Student: The target is a rhodanese domain-containing protein from Hymenobacter.

Target sequence: MKRLLLMWSALLALVGCGSAQTTPDNRVTPAYAALLKTMYKNSVPTLSAGELAKLRQQQPQLTVLDTRTPAEYQVSHLAGARFVDYDSFNPEAVRDLSRDQPVVVYCSVGVRSERIGEQLKALGFRDVRNLYGGLFQWANEARPLVDAHGPTQRVHPYSALWGAWLTRGEKAYN

Starting minibinder: QDEDEDIDYAGLSPEKIKALKKAMRKGMKEKFADEYKNNPLYNEETLKRGLRLQLKDYLEFRRGR

Backbone model:
């Protein structure tokens, strides 16, 4: 019995050693990286899912903002993330946060959270970073997610089309 | 022939929009390669419609609502 193994391309993911303007991440597929490169304004510095996981271990009280919608958040989110509704964002949502503390923002793919990150910078936040590839990349790396009941593998894909970029977990809308 | 009249491209150049559409199209074709080969619901018309919807979502995300 012959199995056609899909070509495992051992692509050398080049990681540029350079300035702090780039966040290289060799776990992001080439197609997703190309999309993100065209979607991001790069107005907010990024960090990879691996860097965020490490940062959260080093700073358990790190402020992480989920900048999606209630339906998306309810399906799953990063443990301890504060929900900030993208559609109704205003400065009151973060008034209690020190402008000197680091803040990480995320959404599904990083576009909405880049927009929120710009607004946080305009409000005087000095250290705002955007999760590169968003929650989809976090899930694609099989990293932990929770809902109201504890650990979960469910991820809201936003839509069938955006969900094409989510390659792991269970796609769920509620 | 319908042109994309009065679409608010959120300050993106026509070149950037073209590159974005190309990246979205490439990703969809690669991700659903088997479906585009074997499933009649995956054809050029449905791809074009889906890319338009995905682009509209992206532009709305970029504007902030």
């Amino acid at each position: 019995m012959k199995r056609l193994l899909l070509m495992w391309s051992a692509l050398l993911a080049l990681v540029g050693c350079g300035s702090a303007q780039t966040t290289p991440d060799n776990r992001v597929t080439p197609a997703y990286a190309a999309l993100l490169k065209t979607m991001y304004k790069n107005s907010v510095p990024t960090l990879s899912a691996g860097e965020l996981a490490k940062l959260r271990q080093q700073q358990p009280q790190l402020t992480v903002l989920d900048t999606r919608t209630p339906a998306e958040y309810q399906v799953s989110h990063l443990a301890g993330a504060r929900f900030v509704d993208y559609d109704s964002f205003n400065p009151e949502a973060v008034r209690d946060l020190s402008r000197d503390q680091p803040v990480v923002v995320y959404c599904s793919v990083g576009v909405r959270s880049e927009r929120i990150g710009e607004q946080l910078k305009a409000l005087g936040f000095r250290d705002v970073r955007n999760l590169y590839g968003g929650l989809f990349q976090w899930a694609n790396e099989a990293r932990p997610l929770v809902d109201a009941h504890g650990p979960t593998q469910r991820v809201h894909p936003y839509s069938a089309l955006w969900g094409a970029w989510l390659t792991r977990g269970e796609k769920a809308y509620n | 022939q319908d042109e994309d009249e009065d679409i608010d491209y959120a300050g993106l150049s026509p070149e950037k929009i073209k590159a974005l559409k190309k990246a979205m199209r490439k990703g969809m074709k690669e991700k659903f390669a088997d479906e585009y080969k074997n499933n009649p619901l995956y054809n050029e018309e449905t791809l074009k419609r889906g890319l338009r919807l995905q682009l509209k979502d992206y532009l709305e995300f970029r504007r902030g609502r």

All structures and binding outcomes here are computed predictions, not measurements.

In the first round, is M28I an improvement? Binder M28, in helix 1, only grazes target L161.

Tutor: Yes, a predicted improvement. I28 rests against L161, so its branched side chain probably fits that hydrophobic surface better. This variant becomes the parent, the best design so far.

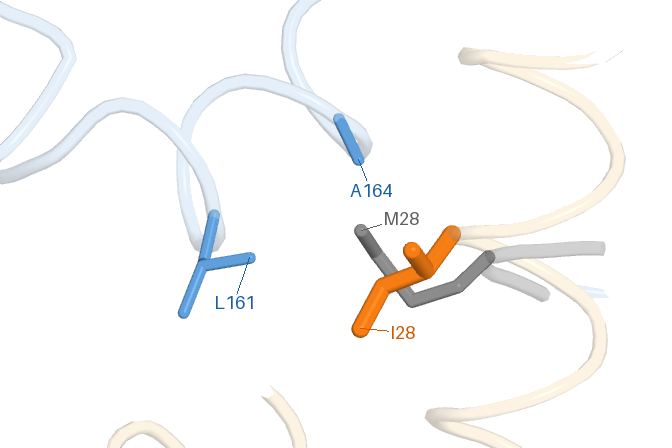
M28I near target L161 and A164, with the old side chain gray, the new orange and target residues blue. Throughout, dashed lines are the polar contacts of just the one model drawn; the text goes by what most predictions agree on, which may be fewer bonds.

Student: What does K31N+D57L+Y58H do? K31 touches target A164, near K171. In helix 2, D57 hydrogen-bonds to target W162, and Y58 to target M39's backbone.

Tutor: It greatly impairs predicted binding, leaving no reliable pose. Losing those hydrogen bonds may contribute, but the substitutions cannot be separated.

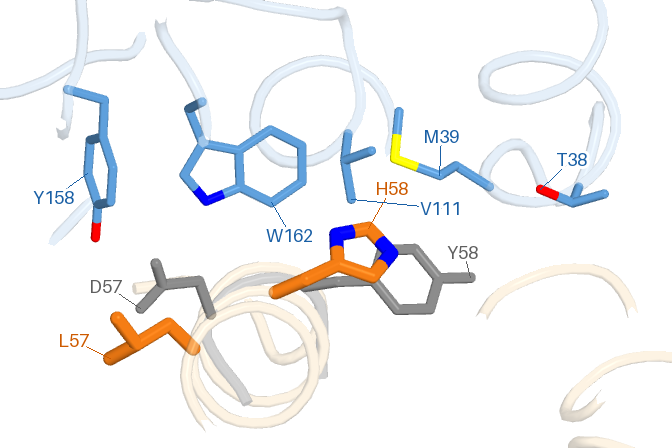
Y58H+D57L on the parent's pose, with target M39 and W162.

Student: Is L20A+R65K better, worse or tied? L20 touches target T38, and terminal R65 forms a salt bridge with target D87.

Tutor: Far worse in the prediction, with no dependable placement. Lysine keeps the charge, so lost bulk at position 20 is a plausible but unproven cause.

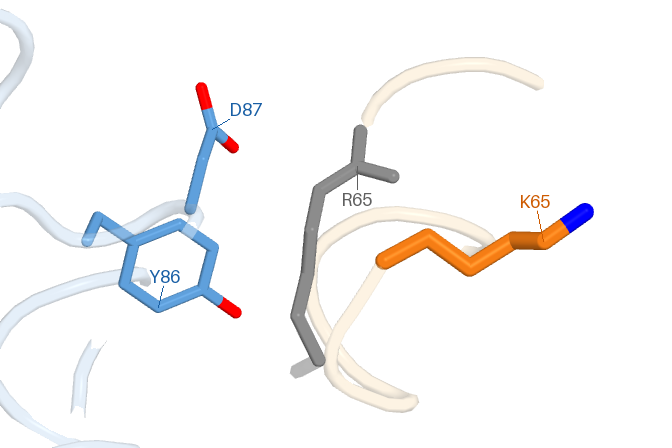
R65K on the parent's pose, with target Y86 and D87.

Student: Does L12V+K31G improve on the parent? Loop residue L12 has no lasting contact, while K31 meets target A164, near K171.

Tutor: Yes, it is predicted to, and both carry forward. V12 stays out of contact, G31 grazes A164, and binder F32 gains target L161. Removing repulsion between the lysines may help.

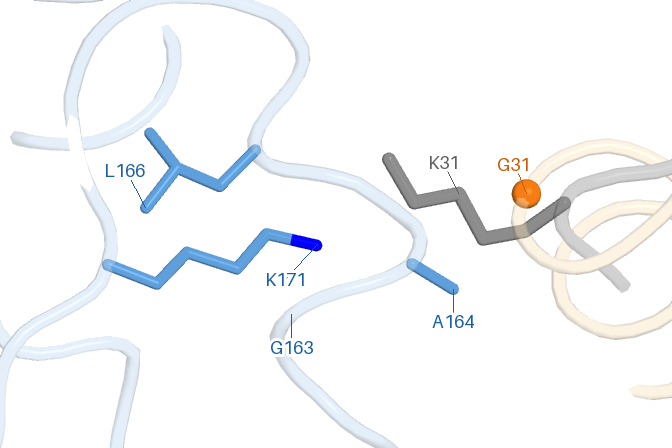
K31G near target A164 and K171.

Student: Explain the effect of A19K+L53I+Y58F. A19 brushes target T38, L53 touches target L161, and Y58 bonds to target M39's backbone.

Tutor: It impairs modelled binding. The new side chains keep similar contacts, but F58 lacks the hydroxyl for that bond. That loss or the added charge could be responsible.

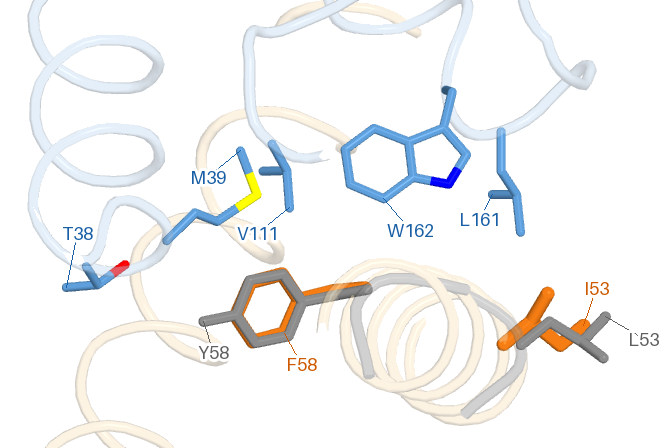
Y58F+L53I near target M39, V111 and L161.

Student: How would you tag M24V+L53Y+D57L? M24 lies against target L35 and W165, L53 against target L161, and D57 bonds to target W162.

Tutor: Far worse, with no trustworthy pose predicted. Leucine cannot accept the tryptophan's hydrogen bond, and the other substitutions may disturb packing.

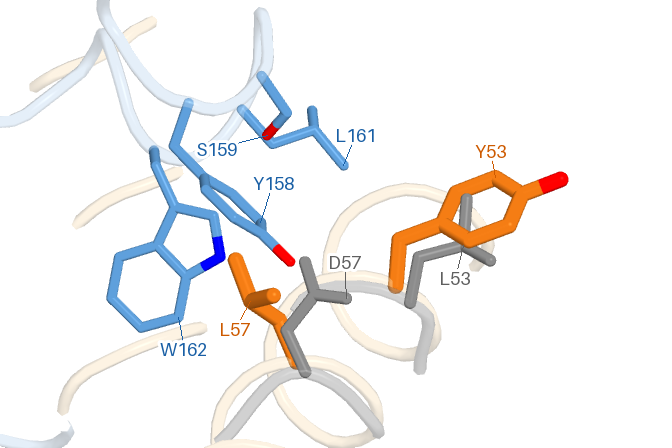
D57L+L53Y on the parent's pose, with target L161 and W162.

Student: Is L20F+R62N+R63E a step forward? L20 touches target T38, R62 touches target K41, and R63 skims target R115.

Tutor: No, a large predicted step backward. F20 reaches target L35, M39 and W162, N62 makes only glancing contacts, and E63 none that last. Binder Y58 shifts its bond from target M39 to T38, suggesting that the added ring crowds its neighbours.

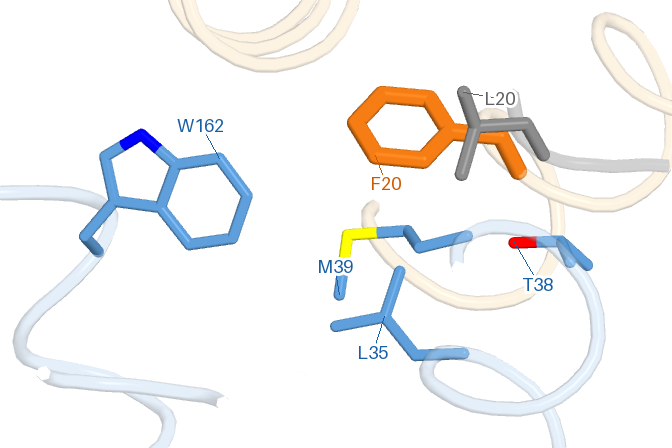
L20F near target L35, T38, M39 and W162.

Student: What does F32I do? F32, in helix 1, covers target L161 and A164.

Tutor: It sharply weakens predicted binding. I32 keeps A164 but loses L161, so the ring's reach appears necessary to span both.

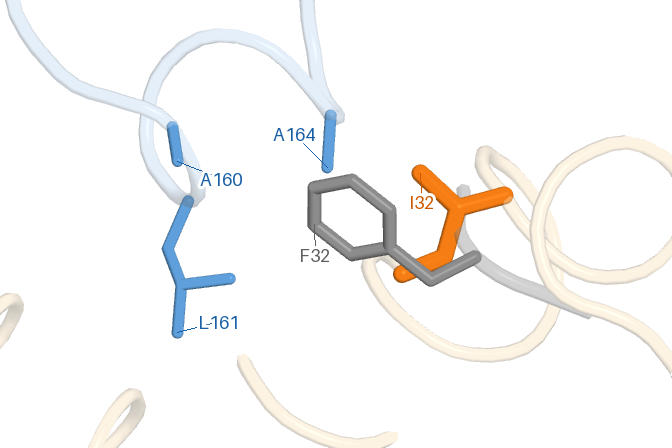
F32I near target L161 and A164.

Student: Better, worse or tie for M24H+I28V+F61D? M24 and I28 touch target W165. F61 lies against target V111, R112, Y158 and W162.

Tutor: Far worse as computed, without a credible pose. Burying a carboxylate in that largely hydrophobic pocket is probably costly, though the other substitutions may contribute.

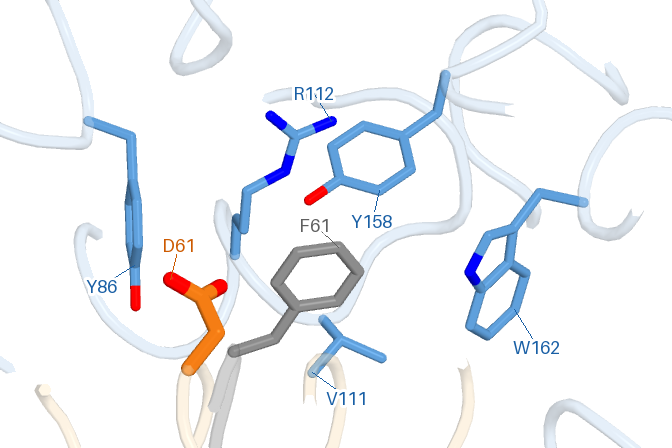
F61D on the parent's pose, with target V111, R112, Y158 and W162.

Student: Does K48Q+D57E+Y58F beat the parent? K48 has no stable contact, while D57 and Y58 bond to target W162 and M39 respectively.

Tutor: No, it is a predicted setback. E57 keeps its bond but loses packing, F58 holds only M39, and binder F61 loses target Y86 and W162. The longer glutamate may nudge helix 2 out of position.

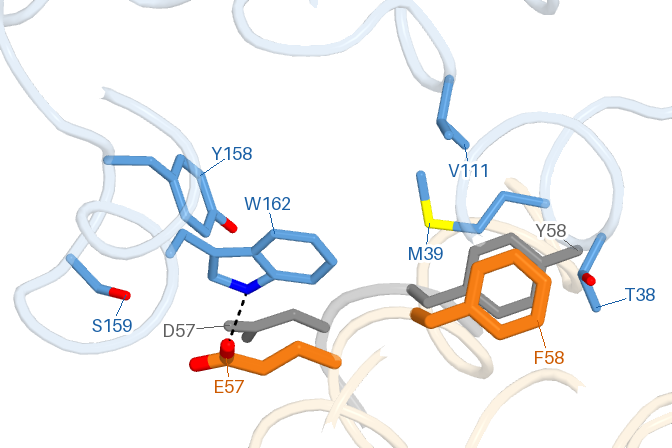
Y58F+D57E near target M39, V111 and W162.

Student: Explain what L51V+Y58F+F61M does. L51 is out of contact, Y58 meets target M39 and V111, and F61 meets target V111, R112, Y158 and W162.

Tutor: It enhances predicted binding, giving a new parent. F58 loses the hydrogen bond but gains W162. M61 releases R112 and keeps its backbone bond to target Y86. Flexible methionine may let the neighbouring ring settle, and the tyrosine hydroxyl seems dispensable in this combination.

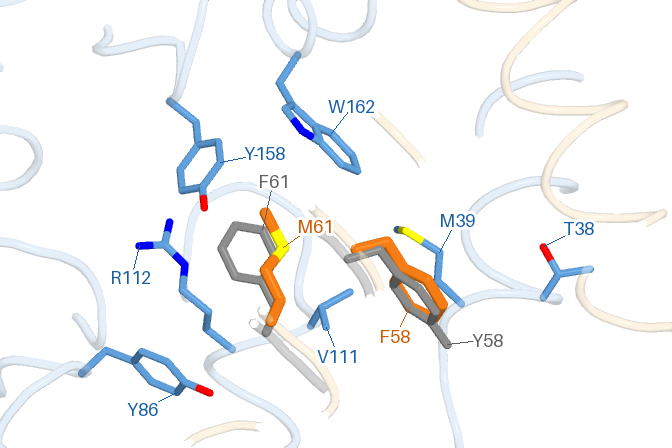
F61M+Y58F near target M39, Y86, V111 and W162.

Student: Which tag fits G27F+Q54Y+D57V? G27 skims target A31, A164 and W165. Q54 hydrogen-bonds to target W165, and D57 to target W162.

Tutor: Far worse, and the modelled placement is unreliable. Larger rings may clash here, and both bonds to the tryptophans are probably lost.

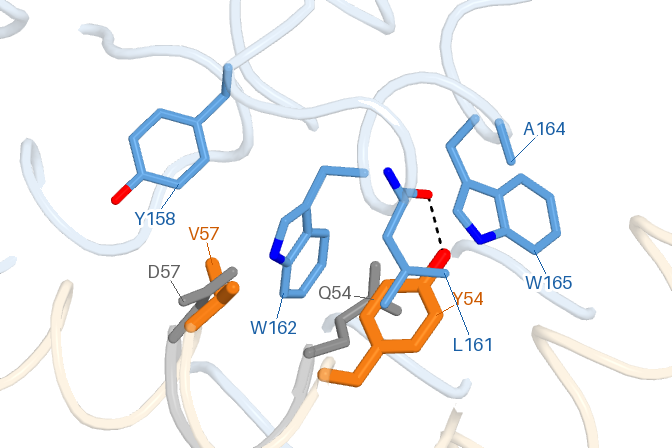
Q54Y+D57V on the parent's pose, with target W162 and W165.

Student: Is E60R an improvement? E60, in helix 2, has no persistent target contact.

Tutor: No, it is predicted to be roughly equal, so the parent stays. R60 also lacks a partner, which likely explains why reversing the charge matters little.

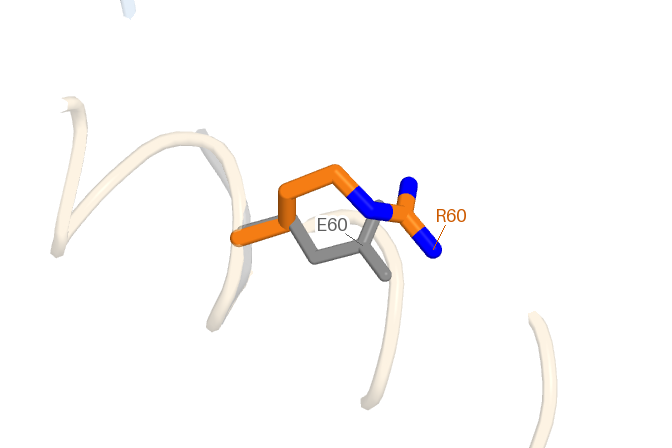
E60R, with no target residue close enough to draw.

Student: How does M24L affect binding? M24 rests on target L35.

Tutor: It strongly impairs predicted binding. L24 still touches L35, but binder L20 loses target M39, binder I28 loses target L161, and binder Q54 loses its bond to target W165. Leucine's branching may unsettle the surrounding packing.

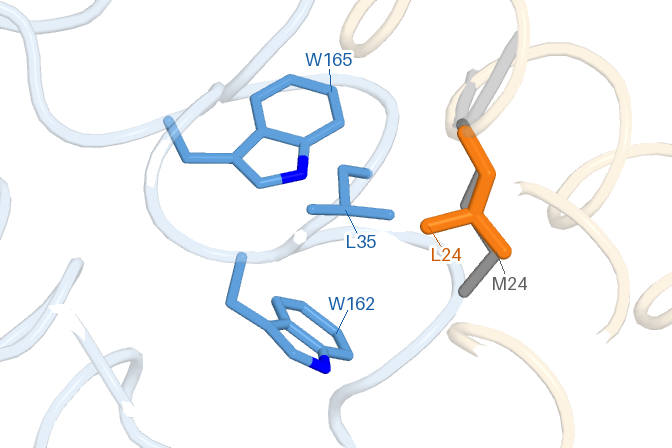
M24L near target L35, W162 and W165.

Student: How does F58I+M61I rank? Both old residues touch target V111 and W162, and M61's backbone bonds to target Y86.

Tutor: Worse, by prediction. I58 loses V111, while I61 gains target R112 but loses Y158, W162 and the Y86 bond. Isoleucine probably lacks the reach these sites need.

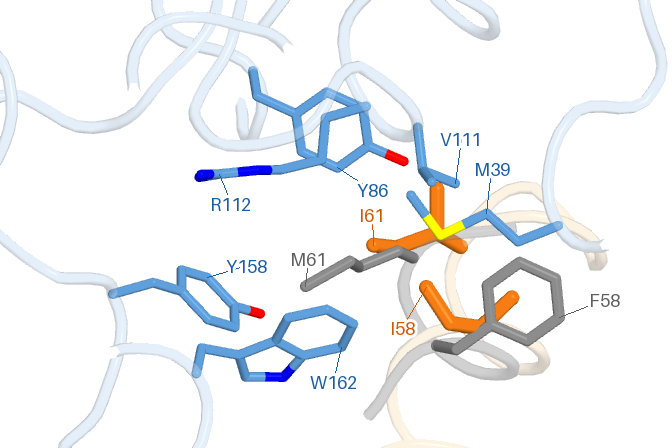
M61I+F58I near target Y86, V111, Y158 and W162.

Student: Does M24I+G31M improve things? M24 contacts target L35, and G31 brushes target A164.

Tutor: No, expected binding falls steeply. M31 lies against target A164 and T167, but I24 scarcely reaches L35, and binder F32 loses target L161. Branching at 24 is again suspect, although bulk at 31 may also interfere.

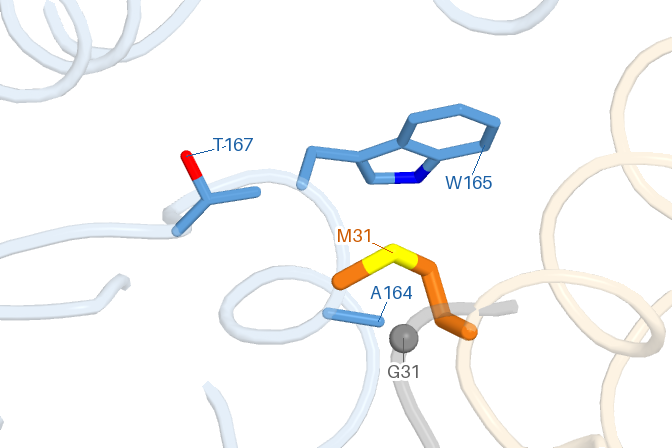
G31M near target A164, W165 and T167.

Student: What does K26W+L53I+E60R do? K26 touches target A31, L53 touches target L161, and E60 has no regular partner.

Tutor: It strengthens modelled binding, and all are kept. W26 spreads across target P30, A31 and A34, I53 retains L161, and R60 stays uninvolved. The broad indole covering small nonpolar residues is the likeliest reason, though it is not tested alone.

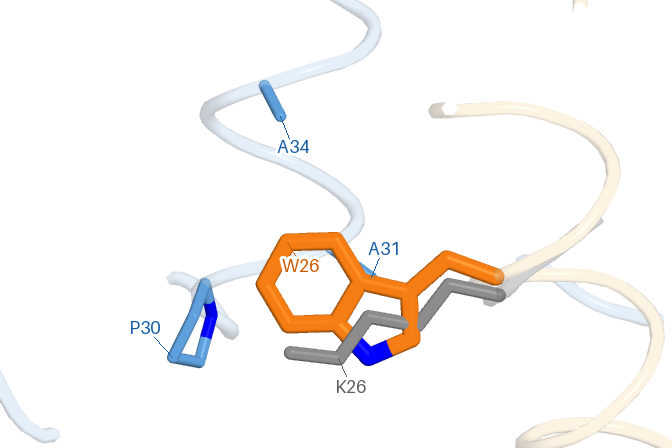
K26W near target P30, A31 and A34.

Student: Is M24R+F58S+R63V better, worse or tied? M24 touches target L35, F58 touches target M39 and V111, and R63's backbone bonds to target R115.

Tutor: Far worse, with no convincing pose computed. A charge and a small polar group probably suit these hydrophobic sites poorly.

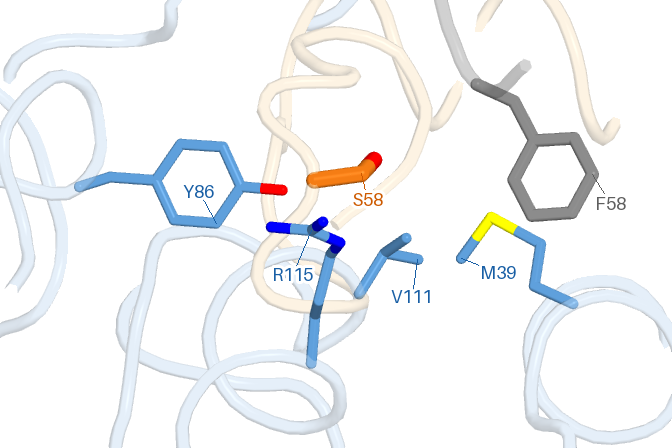
F58S on the parent's pose, with target M39 and V111.

Student: Which design is best overall?

Tutor: The one carrying L12V+K26W+M28I+K31G+L51V+L53I+Y58F+E60R+F61M. It is predicted to bind far better than the start, with a confidently modelled interface.

Its sequence: QDEDEDIDYAGVSPEKIKALKKAMRWGIKEGFADEYKNNPLYNEETLKRGVRIQLKDFLRMRRGR

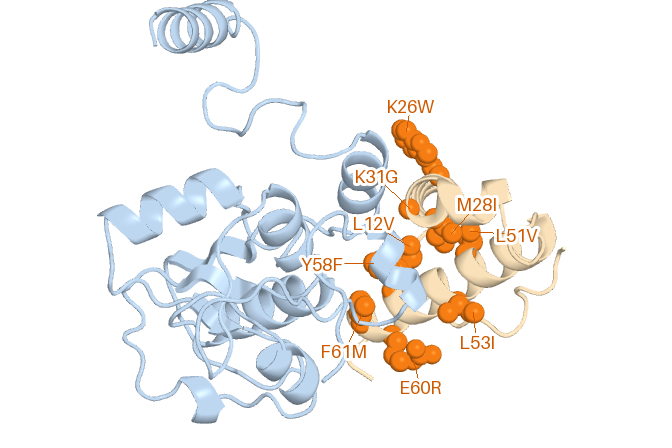
The final complex, target pale blue and binder pale orange, with side chains that differ from the start as orange spheres.

Student: What does this target want from a binder?

Tutor: The predictions favor closely fitted hydrophobic side chains. On helix 1, these are L20 against target T38 and M39, unbranched M24 against target L35, broad W26 over target P30, A31 and A34, and I28 and aromatic F32 against target L161.

On helix 2, they favor polar Q54 and D57, hydrogen-bonding to target W165 and W162 respectively. Beside them, aromatic F58 covers target M39 and V111, while flexible M61 reaches target Y158 and W162.

The clearest things to avoid are leucine at binder position 24 and isoleucine at 32, each costly alone. Combined substitutions argue more tentatively against resizing L20, replacing D57, having lysine or methionine at 31, and putting short or polar side chains at 58 and 61.